# Antibody variants against a heavy-metal-associated domain

The antibody covers a surface formed by two helices, glycine-containing loops and two acidic strand residues. This surface belongs to a heavy-metal-associated domain-containing protein from Eubacteriales. All structures and binding outcomes here come from a predictive model, not from measurement.

Target sequence: MTKYKIKIDGMGCQKCVDNVERAFAGDGRIKQYEVKVGEAIVECDLTKEELKDLIDDAGYDLETVEEIEKM

Starting antibody Fv: VH: QVQLQESGPGLVEPSGTLSLTCAVSGGSFSFSSDETWVRQTPGTGLEWIGEIDYYGVTDYNPSLKSRVTISVDKSKNQFSLKLSSVIAADTAAYYCARIENKYRSIVYWGQGTLVTVSS VL: DIQMTQSPSSLSASVGDRVSITCRASQNVNFLLNWYQQKPGKAPKLLINAVSRLQSGVPSRVSGSGSGTDFTLTISSLQSEDFATYYCQQFYDWVITFGQGTKVEIK

Backbone model:
């Protein structure tokens, strides 16, 4: 379980936030999240590469990933 | 390569229903984009009609919402537009297109089809 | 709706000229603006998203700038293939709106 702070390219509006939230809610490896325009805080059982793949599948680009806590 | 092609009647009687289908080839419906319809007239320019996502959730232009239905048939790789109670102002070129989630950019467009509402 | 107003409505220029097209939003749209090119009888083609991000295959003579309410598309050295109508498009609101278009005519 790792807590990440991420920046997401391609997110400009609330509809974009809703799309990313839906992608997180649909993945059982995502435990908690807070999504805002252009960024998110995510608690998950994903590697950085797996998190990138999830964001890519939602139609956005993972710009930066910062590991802020291992739990 | 994703390709989109509109089909449907080019002439519709006033108060009738405009009905178009878009055939998608070279790709499938996905979570990362929405299927959309855009129309164009010399007088009004480009006008977004609405869109439908992978889950079937629709968003429509408020100016058209009471008359518009967009639907998808995943088994045929097609999506459609119905516009009811048409008037002369609905005469336009109609494009089916795909909006990418990223920057809501309309990347793939059909060739467009002219639909005339007779007066 | 967020209204997008383009200027000029049309212009004529010679090959090699620098051309600028402006797009003004009725409210702040941050950087949430795209540009399209349309040639007669063809569908629009995306040139730029997010104000300044050129799409693949778009020549470097095309550029975008601006933020908030005022945006500019610039062609630094006009070529014959740049004869077209250009549209801006905002996506700040969930309702997509376009500018009315700017027709660029080659002398």
């Amino acid at each position: 379980m790792t807590k990440y702070k991420i920046k997401i390219d391609g997110m400009g509006c609330q509809k974009c936030v809703d799309n990313v939230e839906r992608a997180f809610a649909g993945d059982g490896r995502i435990k908690q999240y807070e999504v805002k325009v252009g960024e998110a805080i995510v608690e998950c059982d994903l590697t950085k590469e797996e998190l990138k793949d999830l964001i890519d599948d939602a139609g956005y680009d993972l710009e930066t990933v910062e590991e802020i806590e291992k739990m | 390569q994703v390709q989109l092609q509109e089909s449907g009647p080019g002439l519709v009687e006033p108060s009738g229903t405009l009905s178009l289908t878009c055939a998608v080839s070279g790709g499938s419906f996905s979570f990362s984009s929405d299927e959309t319809w855009v129309r164009q007239t010399p007088g009004t320019g480009l006008e977004w009609i609405g869109e439908i996502d992978y889950y079937g959730v629709t968003d429509y232009n408020p100016s058209l919402k009471s008359r518009v239905t967009i639907s998808v048939d995943k088994s045929k790789n097609q999506f459609s537009l119905k516009l009811s109670s048409v008037i002369a102002a609905d005469t336009a070129a109609y494009y089916c297109a795909r909006i990418e989630n990223k920057y809501r950019s309309i990347v793939y467009w059909g060739q467009g089809t002219l639909v005339t509402v007779s007066s | 709706d967020i209204q997008m107003t383009q200027s000029p409505s049309s212009l004529s220029a010679s090959v090699g000229d620098r051309v600028s097209i402006t797009c003004r939003a009725s409210q702040n749209v941050n950087f949430l603006l795209n540009w399209y090119q349309q040639k007669p009888g063809k569908a629009p083609k995306l040139l730029i998203n997010a104000v300044s991000r050129l799409q693949s295959g778009v020549p470097s003579r095309v550029s975008g700038s601006g933020s908030g309410t005022d945006f500019t598309l610039t062609i630094s050295s006009l070529q014959s293939e740049d004869f077209a109508t250009y549209y801006c498009q905002q996506f700040y609101d969930w309702v997509i709106t376009f500018g009315q278009g700017t027709k660029v005519e080659i002398k």

Antibody residues are marked HC (heavy chain) or LC (light chain) and numbered sequentially along each chain; unmarked residues are the target's. At the start, the antibody's CDR-H3 loop lies against Asp9, Gly10 and the stretch from Ala58 to Asp61, while HC Asp34, HC Glu51 and HC Asp59 pair with Lys15. Each mutant is made from, and compared with, the best design so far, called the parent.

1. LC Leu32 to His replaces a CDR-L1 side chain resting against Gly12. Predicted affinity is about the same, and the parent stays. Histidine keeps that contact and hydrogen-bonds to the Met11 backbone, but HC Lys102 lets go of Asp9 and Gly10, so the effects may cancel.

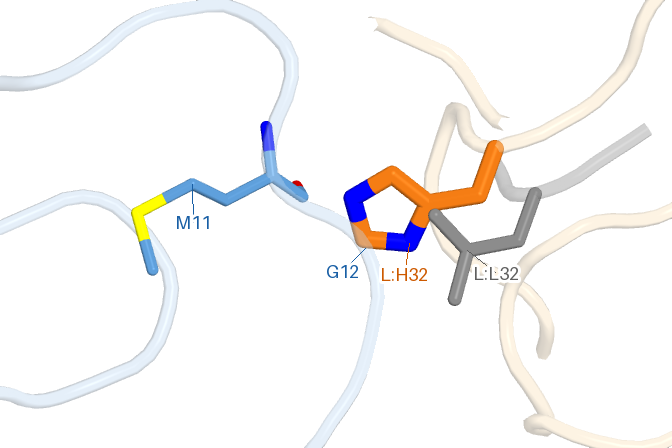
LC Leu32 to His, with the old side chain gray, the new one orange, and target Met11 and Gly12 blue. Here and below, any dashes link polar atoms that lie close in one sampled model; some don't hold up in repeat predictions, and the text doesn't count them.

2. HC Tyr103 to Met alters a CDR-H3 residue that hydrogen-bonds to Asp9 and to the backbone of Gly10, which it also lies against. Computed binding goes down sharply, and the model cannot place the mutant reliably. Methionine lacks the ring and hydroxyl that probably secure this loop.

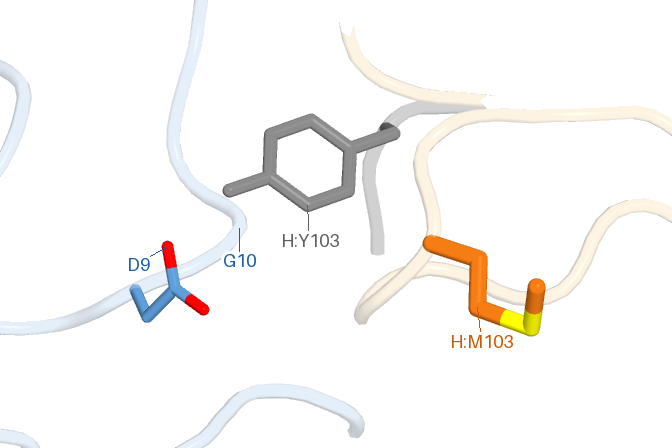
HC Tyr103 to Met, overlaid on the parent's pose beside target Asp9 and Gly10.

3. HC Asn101 to Met removes a CDR-H3 amide that hydrogen-bonds to the Ala58 backbone and touches Gly59 and Tyr60. The change is predicted to impair binding. Methionine meets Asn19, Gly59 and Tyr60, but this packing apparently cannot replace the hydrogen bond.

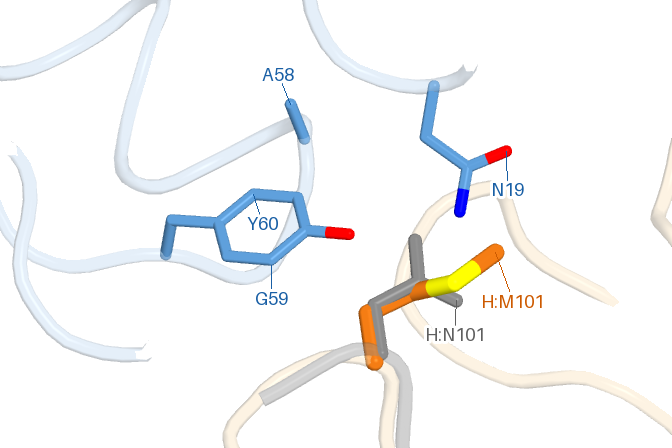
HC Asn101 to Met, with target Asn19, Ala58, Gly59 and Tyr60.

4. HC Tyr103 to Gln puts a flexible amide where the tyrosine meets Asp9 and Gly10. The mutant is far less likely to bind, by the model. No dependable bound arrangement emerges, suggesting that hydrogen-bonding ability alone is not enough here.

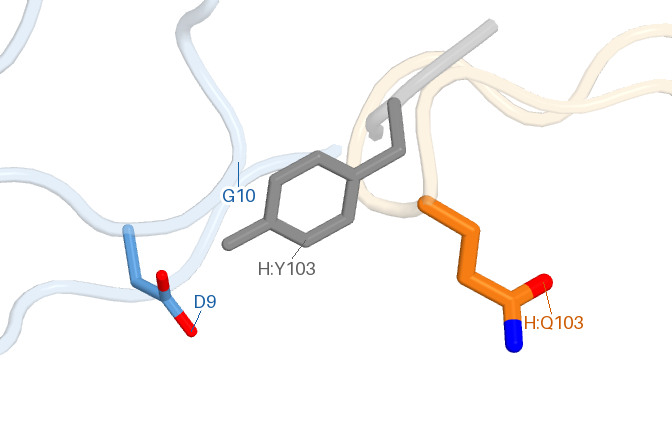
HC Tyr103 to Gln, overlaid on the parent's pose beside target Asp9 and Gly10.

5. HC Lys102 to Arg changes a CDR-H3 residue that forms salt bridges with Asp9 and Asp61, touches Gly10 and shares a backbone hydrogen bond with Gly59. Computed binding holds roughly level, and lysine stays. Arginine retains only the Asp61 and Gly59 links, which seem sufficient.

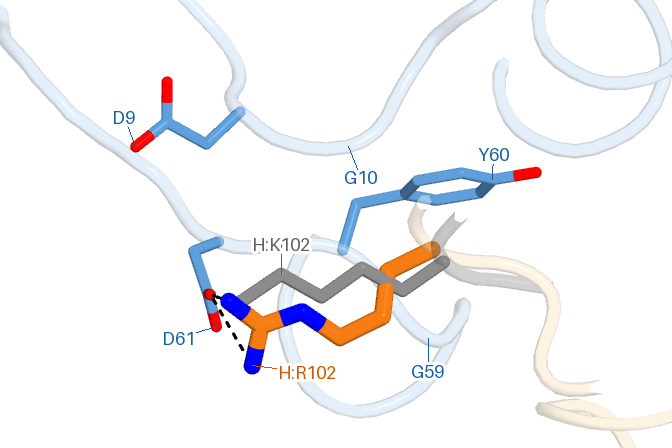
HC Lys102 to Arg, with target Asp9, Gly10 and Gly59 through Asp61.

6. HC Lys102 to Val makes the side chain bridging Asp9 and Asp61 short and neutral. The result is a large predicted loss, with the antibody's placement uncertain. Since arginine is tolerated, this acidic spot probably needs a long, positive side chain.

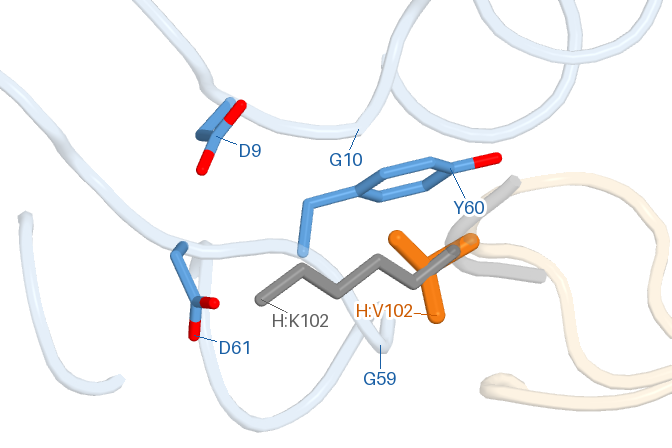
HC Lys102 to Val, with target Asp9, Gly10 and Gly59 through Asp61.

7. HC Phe31 to Lys replaces a CDR-H1 ring that only grazes Asp57 and Ala58. Predicted affinity is higher, and this mutant becomes the parent. Lysine touches them just as lightly, so contacts do not explain the gain; longer-range attraction to Asp57 may contribute.

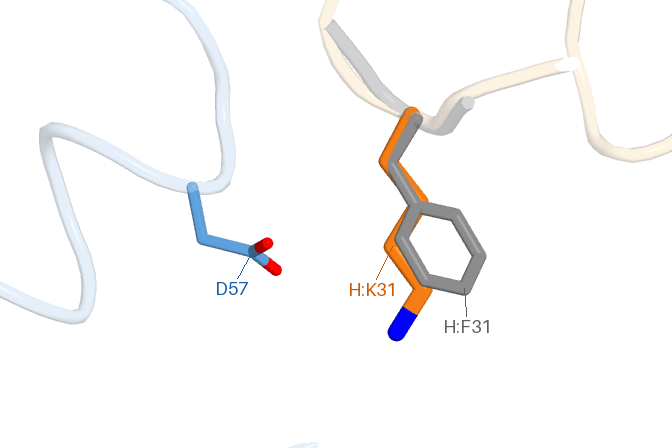
HC Phe31 to Lys, near target Asp57.

8. HC Tyr55 to Trp enlarges a CDR-H2 ring lying against Arg22. Predicted binding is essentially unchanged, so tyrosine remains. Tryptophan rests on the same residue, and either aromatic face presumably suits an arginine.

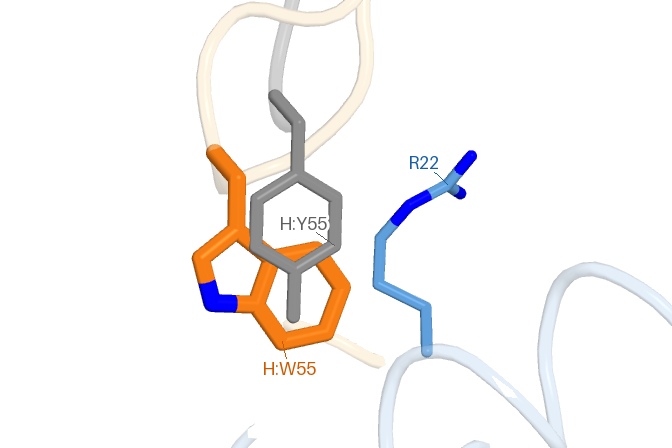
HC Tyr55 to Trp, beside target Arg22.

9. HC Asn101 to Gly deletes the side chain that bonds to Ala58 and touches Tyr60. Computed binding falls steeply. Glycine's backbone hydrogen-bonds to Tyr60, but the Ala58 bond goes, as do CDR-H3's backbone pairings with Gly59 and Gly10 and the salt bridge from HC Asp34 to Lys15. Added flexibility may unsettle the loop.

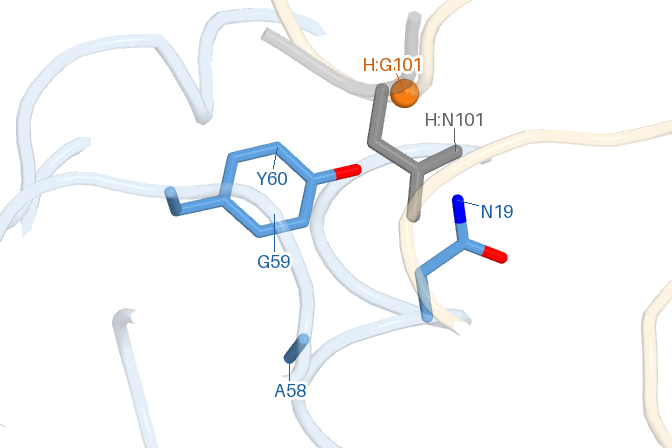
HC Asn101 to Gly, with target Asn19, Ala58, Gly59 and Tyr60.

10. HC Asn101 to Leu swaps the amide beside Ala58 and Tyr60 for a nonpolar group of similar size. Predicted affinity is much lower. Leucine still touches Tyr60, but the Ala58 bond and the backbone pairings with Gly59 and Gly10 disappear. Size apparently cannot stand in for polarity.

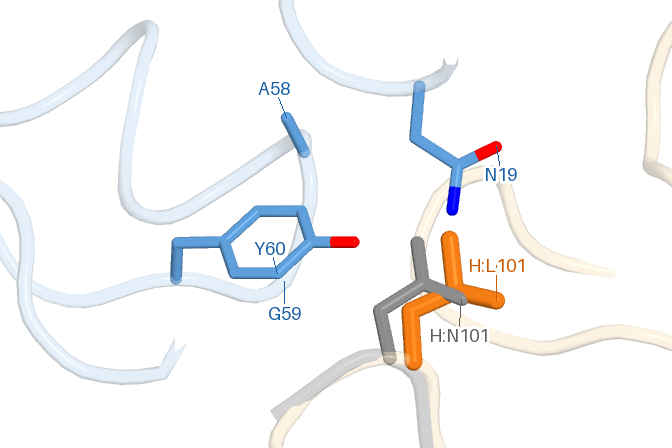
HC Asn101 to Leu, with target Asn19, Ala58, Gly59 and Tyr60.

11. HC Lys31 to Tyr returns a ring to the position skimming Asp57 and Ala58. This is a predicted loss, and lysine stays. Contacts remain marginal, but both aromatics trail lysine, consistent with a preference for positive charge at this edge.

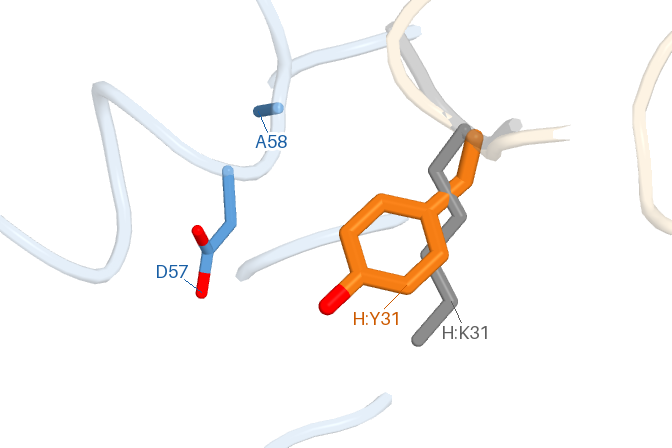
HC Lys31 to Tyr, near target Asp57 and Ala58.

12. LC Trp94 to Tyr changes a CDR-L3 residue that has no lasting contact with the target. It is predicted to improve binding, and the mutant becomes the parent. Tyrosine settles against Gln14, Lys15 and Asp18 and hydrogen-bonds to Asp18, while HC Arg104 gains contact with Cys13. The smaller, hydroxyl-bearing ring probably fits this polar helix better.

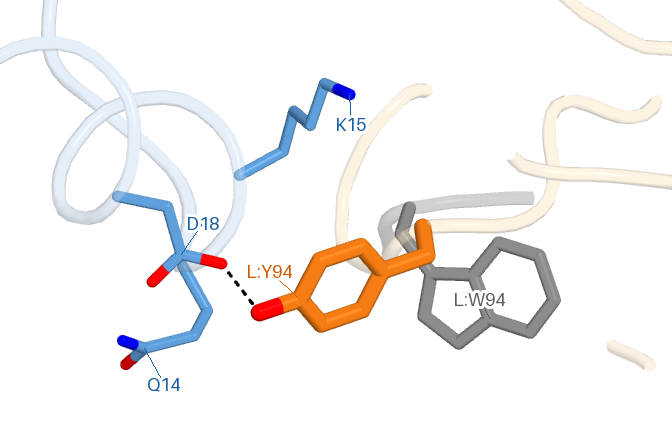
LC Trp94 to Tyr, with target Gln14, Lys15 and Asp18.

13. HC Asp59 to Asn neutralizes a CDR-H2 salt-bridge partner of Lys15. Computed binding hardly moves, and the parent is kept. Asparagine only brushes Lys15, which also loses HC Glu51 but pairs with HC Asp53. Neighbouring acids seem able to cover for one another.

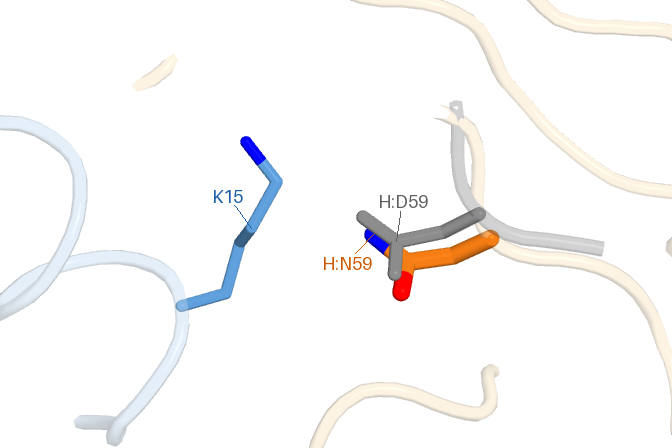
HC Asp59 to Asn, beside target Lys15.

14. HC Tyr103 to Ile puts a branched, nonpolar side chain where tyrosine bonds to Asp9 and Gly10. The predicted loss is large. Isoleucine makes no consistent contact, HC Lys102 loses Asp9 and Gly10, and HC Asp34 loses Lys15. Tyrosine may therefore help position its neighbours too.

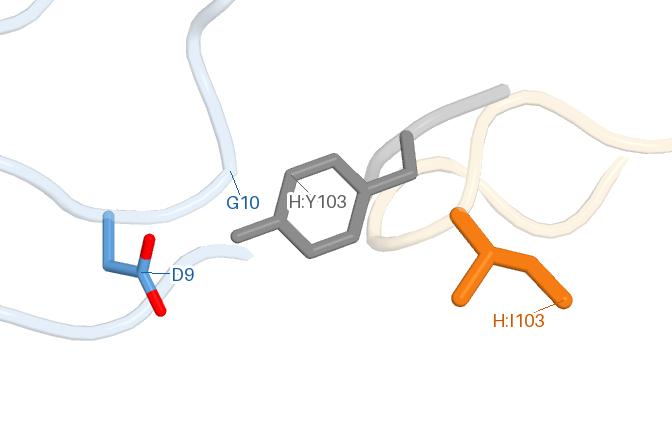
HC Tyr103 to Ile, with target Asp9 and Gly10.

15. HC Asn101 to Leu again removes the amide bonded to Ala58, now in the parent carrying LC Tyr94. By the model, this mutant is much less likely to bind. Leucine touches Asn19 and Tyr60, and CDR-L1 gains contacts with Met11 and Gly12. These seem a poor exchange for the lost Ala58 bond and backbone pairing with Gly10.

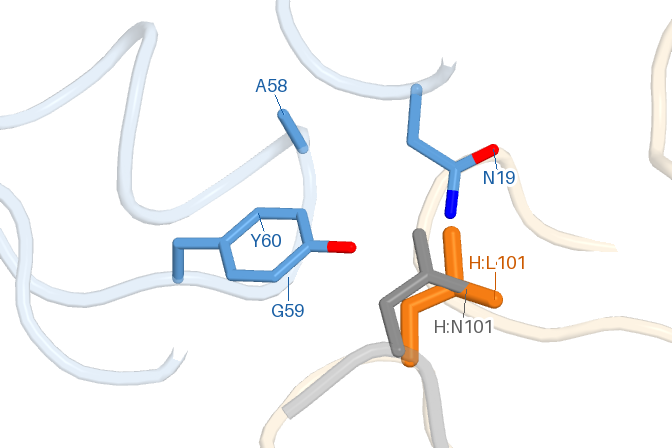
HC Asn101 to Leu, with target Asn19, Ala58, Gly59 and Tyr60.

16. HC Ser32 to Arg lengthens a CDR-H1 residue in faint contact with Asp57, Ala58 and Gly59. Predicted affinity stays about level, so serine remains. Arginine forms a salt bridge with Asp57, hydrogen-bonds to the Asp56 backbone and lies against Gly59. However, HC Lys102 loses its backbone bond with Gly59, perhaps offsetting these additions.

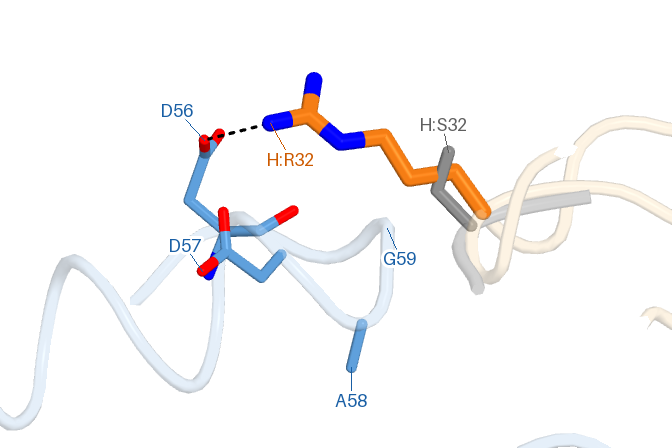
HC Ser32 to Arg, with target Asp56 through Gly59.

The best design is mutant 12, which combines HC Phe31 to Lys with LC Trp94 to Tyr. Its predicted binding is far better than the start's, and its interface is modelled with confidence.

Final sequence: VH: QVQLQESGPGLVEPSGTLSLTCAVSGGSFSKSSDETWVRQTPGTGLEWIGEIDYYGVTDYNPSLKSRVTISVDKSKNQFSLKLSSVIAADTAAYYCARIENKYRSIVYWGQGTLVTVSS VL: DIQMTQSPSSLSASVGDRVSITCRASQNVNFLLNWYQQKPGKAPKLLINAVSRLQSGVPSRVSGSGSGTDFTLTISSLQSEDFATYYCQQFYDYVITFGQGTKVEIK

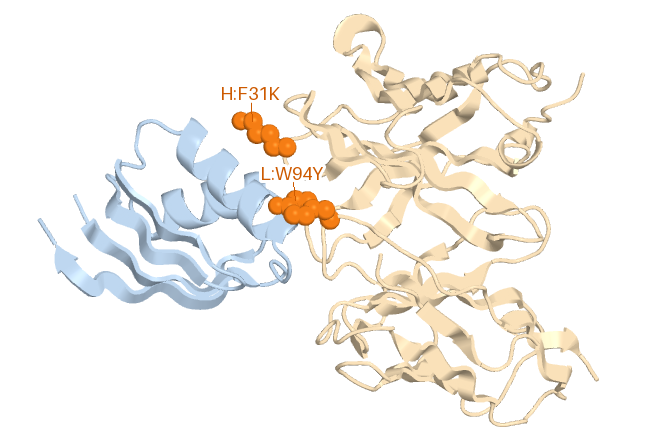
The final complex, with the target pale blue, the antibody pale orange, and side chains that differ from the start as orange spheres.

## What this target wants from a binder

The predictions favor an interface built on CDR-H3: the amide of HC Asn101 for the Ala58 backbone, a long positive side chain at HC 102 for Asp61 and its acidic surroundings, and HC Tyr103 for Asp9 and Gly10. Around this core they favor tyrosine at LC 94 against the Asp18 helix, and lysine over an aromatic at HC 31. Lys15 sits among heavy-chain acids, of which HC Asp59 can be neutralized, and Arg22 accepts tyrosine or tryptophan at HC 55.

The predictions disfavor glycine or nonpolar residues at HC 101, a short neutral residue at HC 102, and nonaromatic replacements at HC 103. Extra contacts from LC 32 or HC 32 bring no predicted gain when CDR-H3 gives up some of its own.